# Mutating a minibinder against an Actinomycetes 2'-5' RNA ligase family protein

The site on this target, a 2'-5' RNA ligase family protein from Actinomycetes, poses a mixed chemical problem. Its strands, loops and helices present nonpolar side chains alongside charged residues and exposed backbone groups. A binder must cover the nonpolar surface while replacing the hydrogen bonds that polar groups would otherwise make with water. Every structure and binding effect described here is computed, not measured.

Target sequence: MPTVELLLDDELDGRVRAVWALLADAGLPSLAEHRHPTNRPHLTLAAADALPPDGWLAAALGGLPLALRLDGALSVGGSRGSLVWAVVPSRALLQVQAAVSEVVRPRSPWMRPDLWTPHVTLMPRATPAQRAEAVRLLADLPAAEGGLVAARSYDEATRTVRELPAPR

Starting minibinder, 83 residues: MARFVAMLPFMKGGKRFYILILSDGTFYVEPGYELSPEEEKLAKKVVKRFKEKGYLDPDKPSYDQEELRKDFEEVKKEFEEEK

Here is the predicted structure of the unmutated complex.
Amino acid sequence: MPTVELLLDDELDGRVRAVWALLADAGLPSLAEHRHPTNRPHLTLAAADALPPDGWLAAALGGLPLALRLDGALSVGGSRGSLVWAVVPSRALLQVQAAVSEVVRPRSPWMRPDLWTPHVTLMPRATPAQRAEAVRLLADLPAAEGGLVAARSYDEATRTVRELPAPR
Amino acid sequence: MARFVAMLPFMKGGKRFYILILSDGTFYVEPGYELSPEEEKLAKKVVKRFKEKGYLDPDKPSYDQEELRKDFEEVKKEFEEEK
Repeated sequence: MPTVELLLDDELDGRVRAVWALLADAGLPSLAEHRHPTNRPHLTLAAADALPPDGWLAAALGGLPLALRLDGALSVGGSRGSLVWAVVPSRALLQVQAAVSEVVRPRSPWMRPDLWTPHVTLMPRATPAQRAEAVRLLADLPAAEGGLVAARSYDEATRTVRELPAPR
Repeated sequence: MARFVAMLPFMKGGKRFYILILSDGTFYVEPGYELSPEEEKLAKKVVKRFKEKGYLDPDKPSYDQEELRKDFEEVKKEFEEEK
């Protein structure tokens, strides 16, 4: 399913990749195991089977760049869920997500305003035991700060990336 | 050693907010947000429920946010019924 994604500044991107590497070195599921060049740390704003024209998405993304704070490991998705680095919500981030969600139809349930949890994925499709081990491994993981500096649309099925222009 | 346990969305005045709960039982919404007395009572009741469920235990794994949100909705209903 195609996604609308925000990308991190280079320093924070490197910090997330370092956490991915730490998890992989411990034998845990990790996005470091995904070798395709399109694999990057990101925050997903929206997904739909058919995205609107890129000009509509670019207009909705007028609030970039955004400050970003990652804090806390959270479990999402039950028995085969993910471990994520939670994104501390900000007014500006929520406004951008709301604007994107207005032009993306039909909306996936998880992107509804009352359900959306901003995050950066650390460990995909993990068992509760794997997530528990990761939480212990990451017990001293400090909060990280940086920026959301770019946007893209991404279709995993075709491995297609389209950069979305940042506003001036 | 406090860490994030939950991000609980709620709507107020047509705007989306989150109650952010830490493992030491502290909570907040966002910088500069002042919880009303009613909101503070609700948040404390939620923290109490999460303690009872073991969600705040520093030695246990992070729990699925959907489970925490179900308990949050239950507490909200109980809170409204007590008014």

Each candidate is made from, and compared with, the template, meaning the best design so far. All mutations are in the binder.

## 1. R69->E

The first candidate, R69->E, ranks far lower than the starting design, which remains the template. In the binder's second helix, R69 rests against target L115 and hydrogen bonds to that residue's backbone and to target T117. With glutamate, the model finds no reliable binding pose. A negative charge may be poorly tolerated so near target D114, although the uncertain structure cannot confirm this.

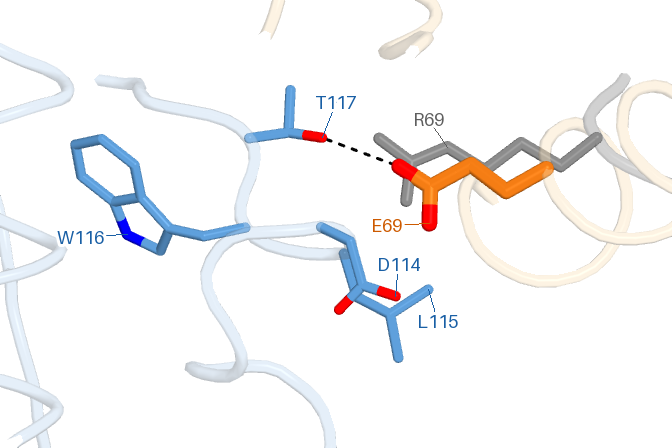
R69->E beside target D114, L115, W116 and T117, with the old side chain gray, the new one orange and target residues blue. Dashes in these pictures mark polar contacts in a single prediction; the description keeps to bonds found in a majority of the models.

## 2. F4->L

With F4->L, predicted binding is much stronger, and this candidate becomes the template. In the binder's N-terminal loop, phenylalanine lies against target strand residues D71 and G72, whereas leucine touches only D71. The contacts therefore do not explain the gain. A smaller, branched side chain may simply fit this surface more easily than a rigid ring.

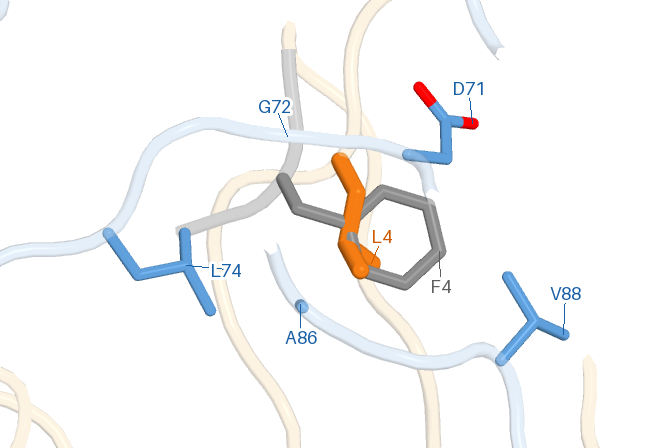
F4->L with target D71, G72, L74, A86 and V88.

## 3. F17->Q

Computed binding goes down with F17->Q, so the template stands. F17, in the binder's second strand, lies against target R91, which glutamine only grazes. Binder L20 also loses target P89, while E30 gains it and L4 shifts from target D71 to G72 and L74. With changes this scattered, the drop cannot be assigned to the lost ring contact alone.

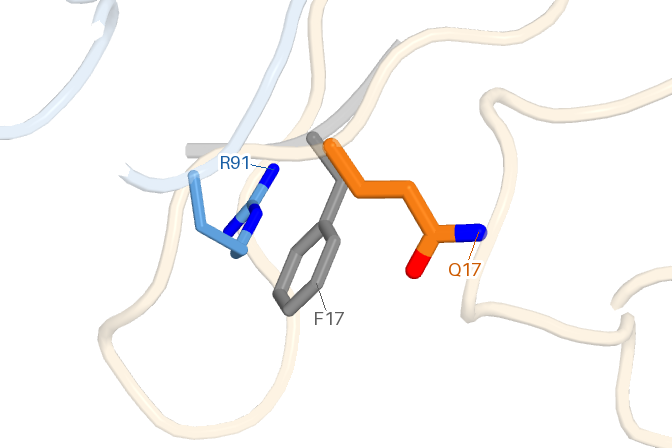
F17->Q next to target R91.

## 4. G32->P and S62->V

Together, G32->P and S62->V are expected to enhance affinity greatly, and both join L4 in the new template. In this candidate, binder loop residue V62 keeps the serine's contact with target V135 and adds S75 and R131. Its methyl groups plausibly suit the nonpolar parts of these residues better than a hydroxyl does. Position 32 makes no lasting target contact with either residue, but proline could stiffen its loop.

Elsewhere, binder L4 moves from target D71 to G72 and L74, M7 gains A86, and F17 and L20 lose their packing on R91 and P89, respectively. The credit cannot be divided between the mutations.

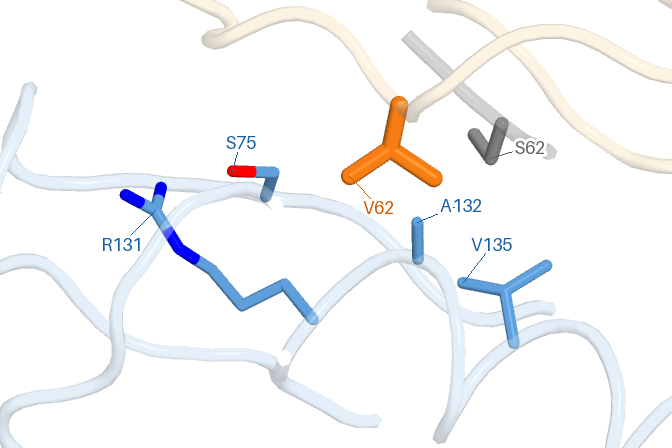
S62->V among target S75, R131, A132 and V135.

## 5. P31->D and D64->H

The candidate carrying P31->D and D64->H is far less likely to bind, by the model, and is dropped. Binder loop residue P31 sits against target S90, R91 and L94, while aspartate merely brushes R91. In another binder loop, D64 hydrogen bonds to the backbone of target V76, G77 and G78 and forms a salt bridge with R131. Histidine trades these for a hydrogen bond to S75 and contact with P128. Either disruption could contribute.

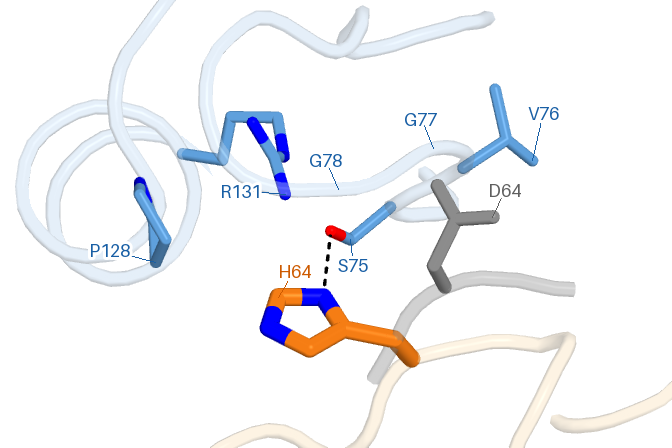
D64->H with target S75, V76, G77, G78, P128 and R131.

## 6. M7->W and R69->S

Predicted binding is much weaker with M7->W and R69->S, and neither is kept. From the binder's first strand, M7 fits against target L74, A86, P89 and P118. Tryptophan keeps L74 and A86 but exchanges the prolines for V87 and T117. S69 gives up target L115, and binder Q65 loses its backbone hydrogen bond to target S75. The bulky indole may displace nearby parts of the interface, though its effect is not isolated.

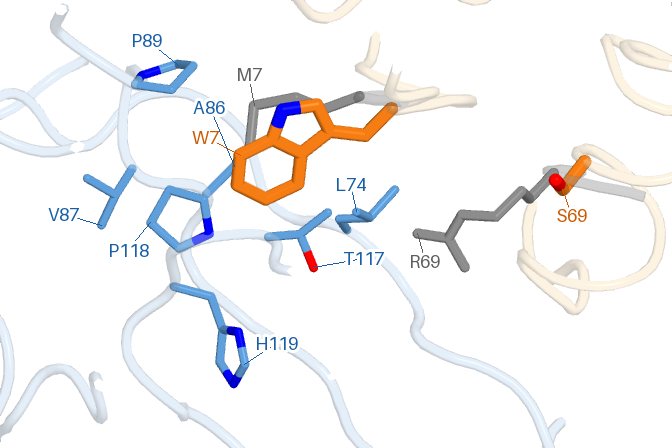
M7->W and R69->S with target L74, A86, V87, P89, T117 and P118.

## 7. F17->N

F17->N leaves computed binding about level, and the template is retained. Here F17 only grazes target R91, so there is little packing to lose. Asparagine forms a hydrogen bond to R91, but that bond may do little more than replace one with water.

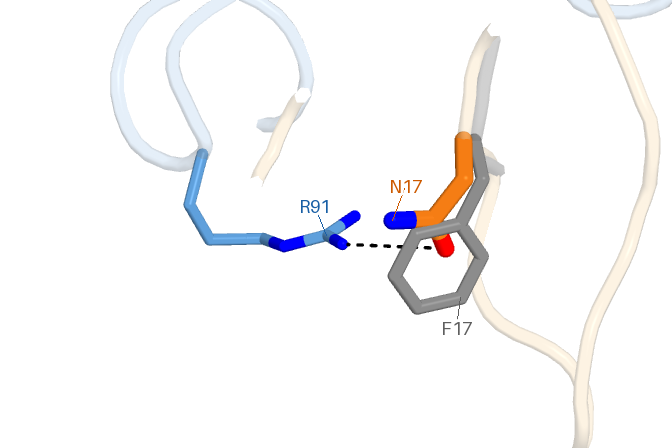
F17->N beside target R91.

## 8. M7->Q and P31->G

Combining M7->Q with P31->G gives a candidate that ranks lower and is set aside. Glutamine hydrogen bonds to the backbone of target V87 but abandons methionine's nonpolar contacts with L74, A86, P89 and P118. Glycine gives up proline's contacts and only skims target P89. Binder R16 also loses its backbone hydrogen bond to target R91. New contacts from binder P9 and M11 apparently fail to offset the losses.

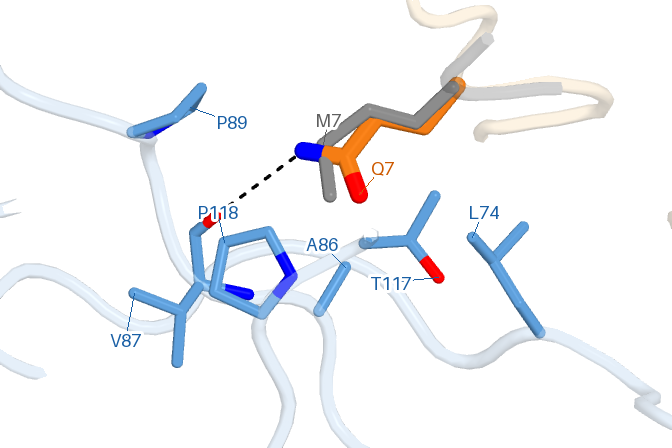
M7->Q with target L74, A86, V87, P89, T117 and P118.

## 9. F17->Q and V62->Y

The pair F17->Q and V62->Y is expected to reduce affinity, so the template holds. Q17 hydrogen bonds to target R91. Y62 leaves target S75, R131 and V135 for P128, and nearby binder D64 loses its hydrogen bond to the target G78 backbone. Tyrosine may be too large for the space valine occupies. However, F17->Q alone ranks lower on an earlier template, so it may share responsibility.

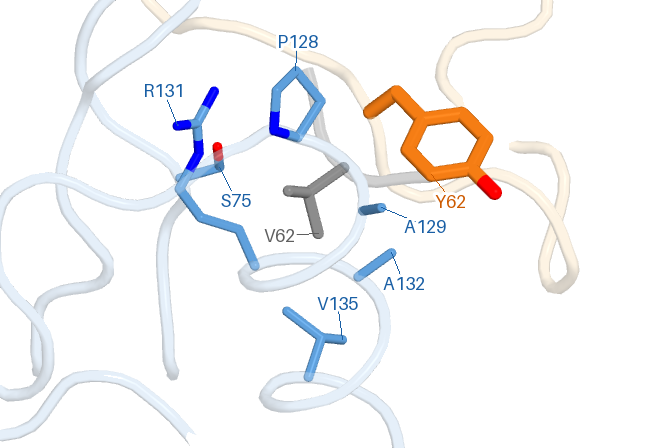
V62->Y with target S75, P128, R131, A132 and V135.

## 10. D64->E

With D64->E, predicted binding is essentially unchanged, and the template keeps its aspartate. Glutamate preserves the hydrogen bonds to the backbone of target V76, G77 and G78, along with the R131 salt bridge. It also hydrogen bonds to target S75. This glycine-rich loop appears to accept a carboxylate at either length.

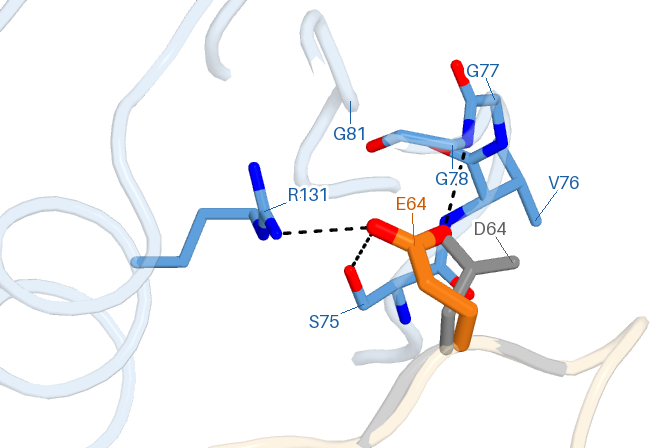
D64->E against target S75, V76, G77, G78 and R131.

## 11. R69->L

R69->L ranks about the same as the template and is not adopted. In this template, R69 simply rests on target L115. Leucine makes only glancing contact there, while binder E66 gains a hydrogen bond to the target G77 backbone. A positive charge thus seems dispensable, which suggests that the earlier glutamate suffers from its own charge more than from the absence of arginine.

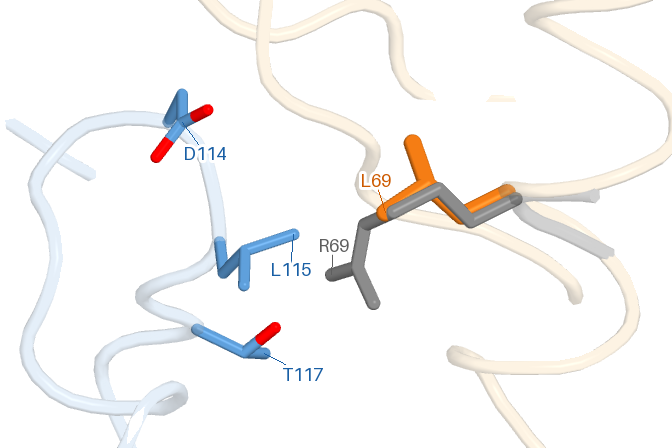
R69->L near target D114, L115 and T117.

## 12. R16->K and P31->N

Computed binding goes down sharply when R16->K accompanies P31->N, and both are discarded. From the binder's second strand, R16 hydrogen bonds to target Q97 and the backbones of L94 and P113, while its own backbone bonds to R91. Lysine keeps R91 and P113 and reaches D114 and W116, but loses L94 and Q97. N31 has no persistent target contact. Both mutations thus withdraw from target L94, which may contribute to the drop.

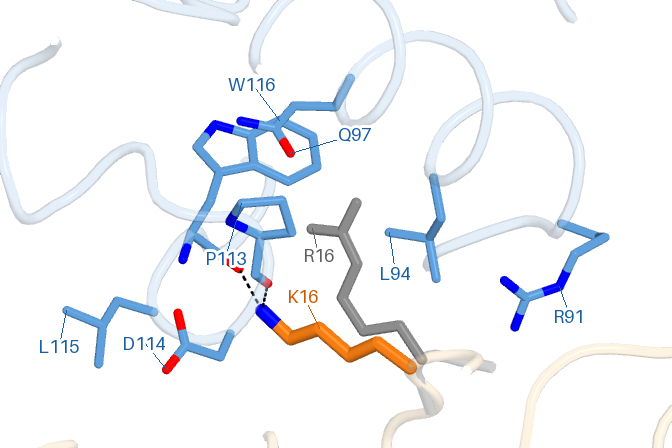
R16->K with target R91, L94, Q97, P113, D114 and W116.

## 13. R16->Y and V62->E

By the model, R16->Y with V62->E is less likely to bind, leaving the template in place. Tyrosine keeps the backbone bond to target R91 and lies on P113 and D114, but lacks arginine's side-chain hydrogen bonds. E62 exchanges valine's packing for contact with target P128 and a backbone hydrogen bond to R131. Binder D64 loses its salt bridge to R131, perhaps disturbed by a second acid so close.

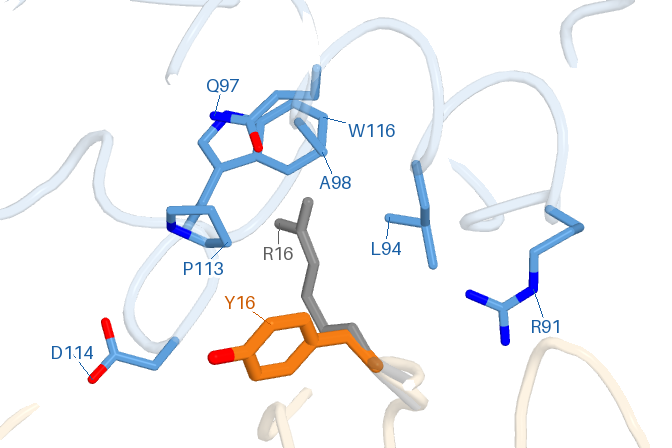
R16->Y with target R91, L94, Q97, P113 and D114.

## 14. Y63->H

Y63->H makes no real difference to predicted binding and is not carried forward. Both rings have only marginal contact with target S75. Although it lies between V62 and D64, this binder loop position seems to contribute little directly.

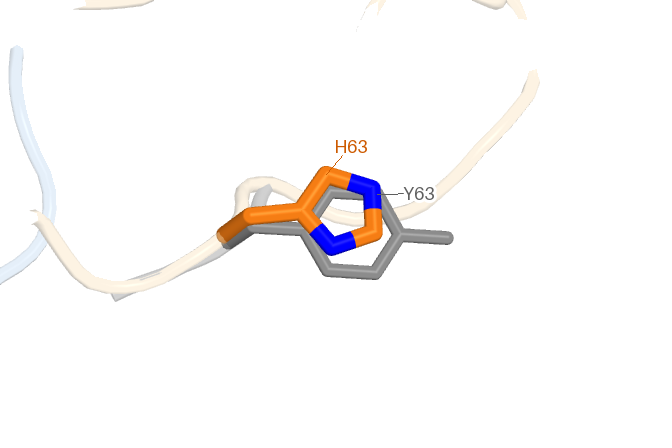
Y63->H, with no target residue close enough to be drawn.

## 15. E30->M and P31->E

The candidate with E30->M and P31->E ranks far lower, and the template stays. In the binder's third strand, methionine touches target V88 and P89 just as glutamate does. E31 forms a salt bridge with target R91 but loses S90 and L94. The contacts point toward position 31, where an ion pair may be a poor substitute for proline's packing and rigidity, but M30 is not tested separately.

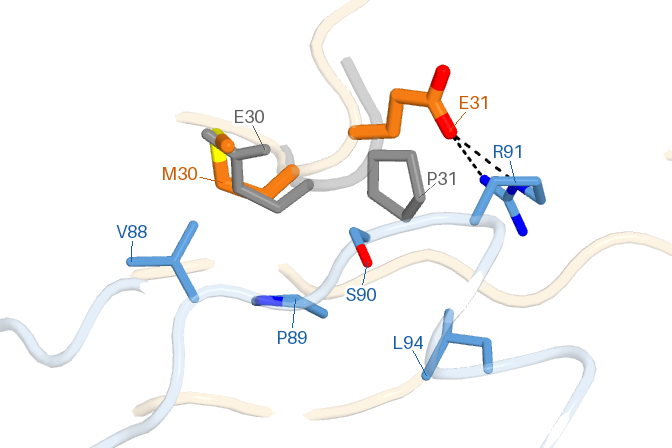
E30->M and P31->E with target V88, P89, S90, R91 and L94.

## 16. R3->Q

After R3->Q, computed binding is much as before, so the template is unchanged. In the binder's N-terminal loop, R3 leans on target V135, whereas glutamine just reaches A139. The arginine contact is probably peripheral.

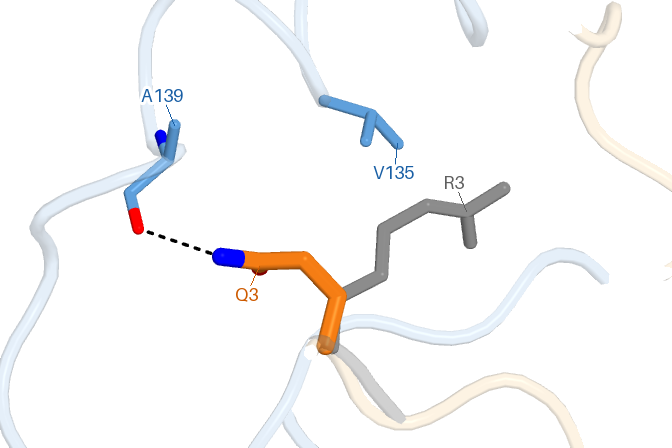
R3->Q near target V135 and A139.

## 17. E30->K and P31->L

E30->K combined with P31->L is expected to reduce affinity greatly, and neither is retained. Lysine preserves contact with target V88 and P89, although it reverses the charge near R91. Leucine touches target S90 but loses R91 and L94. Binder K15 and R16 also lose interactions with R91. Nonpolar character alone may not replace proline's shape, though the charge reversal could also matter.

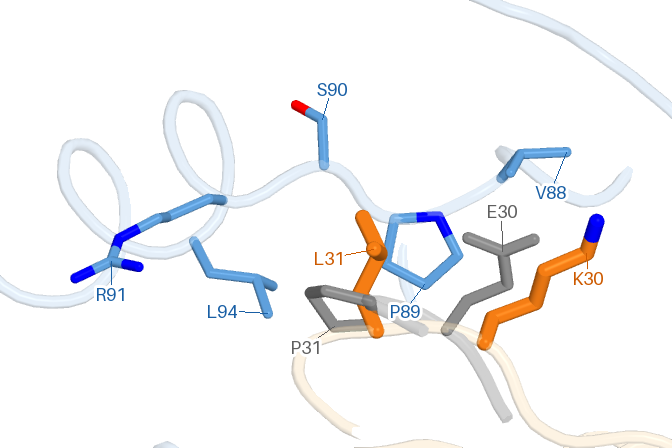
E30->K and P31->L with target V88, P89, S90, R91 and L94.

## 18. R16->N and D64->R

With R16->N and D64->R, the candidate ranks roughly level with the template and does not replace it. N16 loses target Q97 but keeps contact with L94 and hydrogen bonds to R91 and the P113 backbone. R64 forfeits the salt bridge to target R131 yet still bonds to the backbones of G77 and G78, and binder E66 adds contacts with V76 and G77. Neither original charge appears indispensable, although the mutations could be offsetting each other.

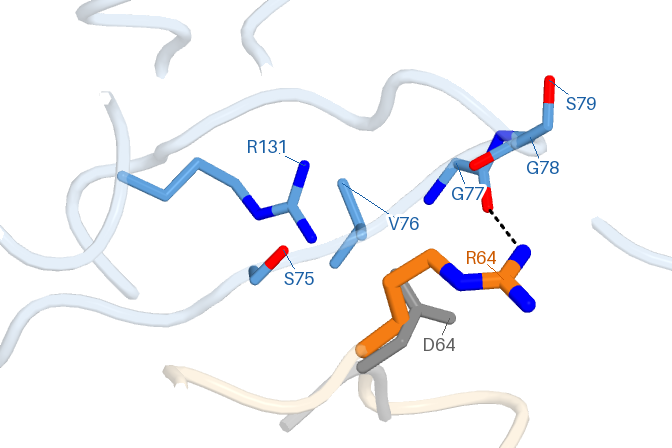
D64->R with target S75, V76, G77, G78 and R131.

## The best design

The best design is candidate 4, which carries F4->L, G32->P and S62->V. It ranks far higher than the starting design, and its interface is predicted with confidence.

Final sequence: MARLVAMLPFMKGGKRFYILILSDGTFYVEPPYELSPEEEKLAKKVVKRFKEKGYLDPDKPVYDQEELRKDFEEVKKEFEEEK

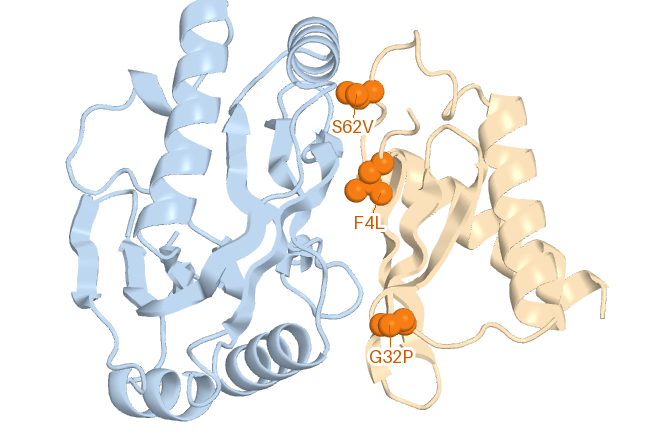
The final complex, with the target pale blue, the binder pale orange and side chains that differ from the start as orange spheres.

## What the predictions favor

The predictions favor modestly sized nonpolar side chains against the target's strands and neighboring residues. These are binder L4 on target G72 and L74, M7 on L74, A86, P89 and P118, and V62 on S75, R131 and V135. Only leucine's benefit is isolated, as valine arrives together with P32. They also favor keeping binder P31 against target S90, R91 and L94. Every candidate lacking it ranks lower, although each carries a second mutation.

The polar positions appear to need side chains that reach the target's backbone. At binder position 64, aspartate or glutamate engages the target V76–G78 loop. At position 16, arginine spans target L94, Q97 and P113. Asparagine at 16 and arginine at 64 are tolerated as a pair. Binder Y18, on target P89, L94 and P118, and Q65, paired with the target S75 backbone, also carry the interface but are untested.

Binder positions 3 and 63 tolerate the substitutions tried, as do 17 with asparagine and 69 with leucine. The predictions argue against glutamate at 69, glutamine at 17 and, less certainly, large aromatic or polar residues at 7 and 62. In these models, a new hydrogen bond or salt bridge does not make up for lost close packing.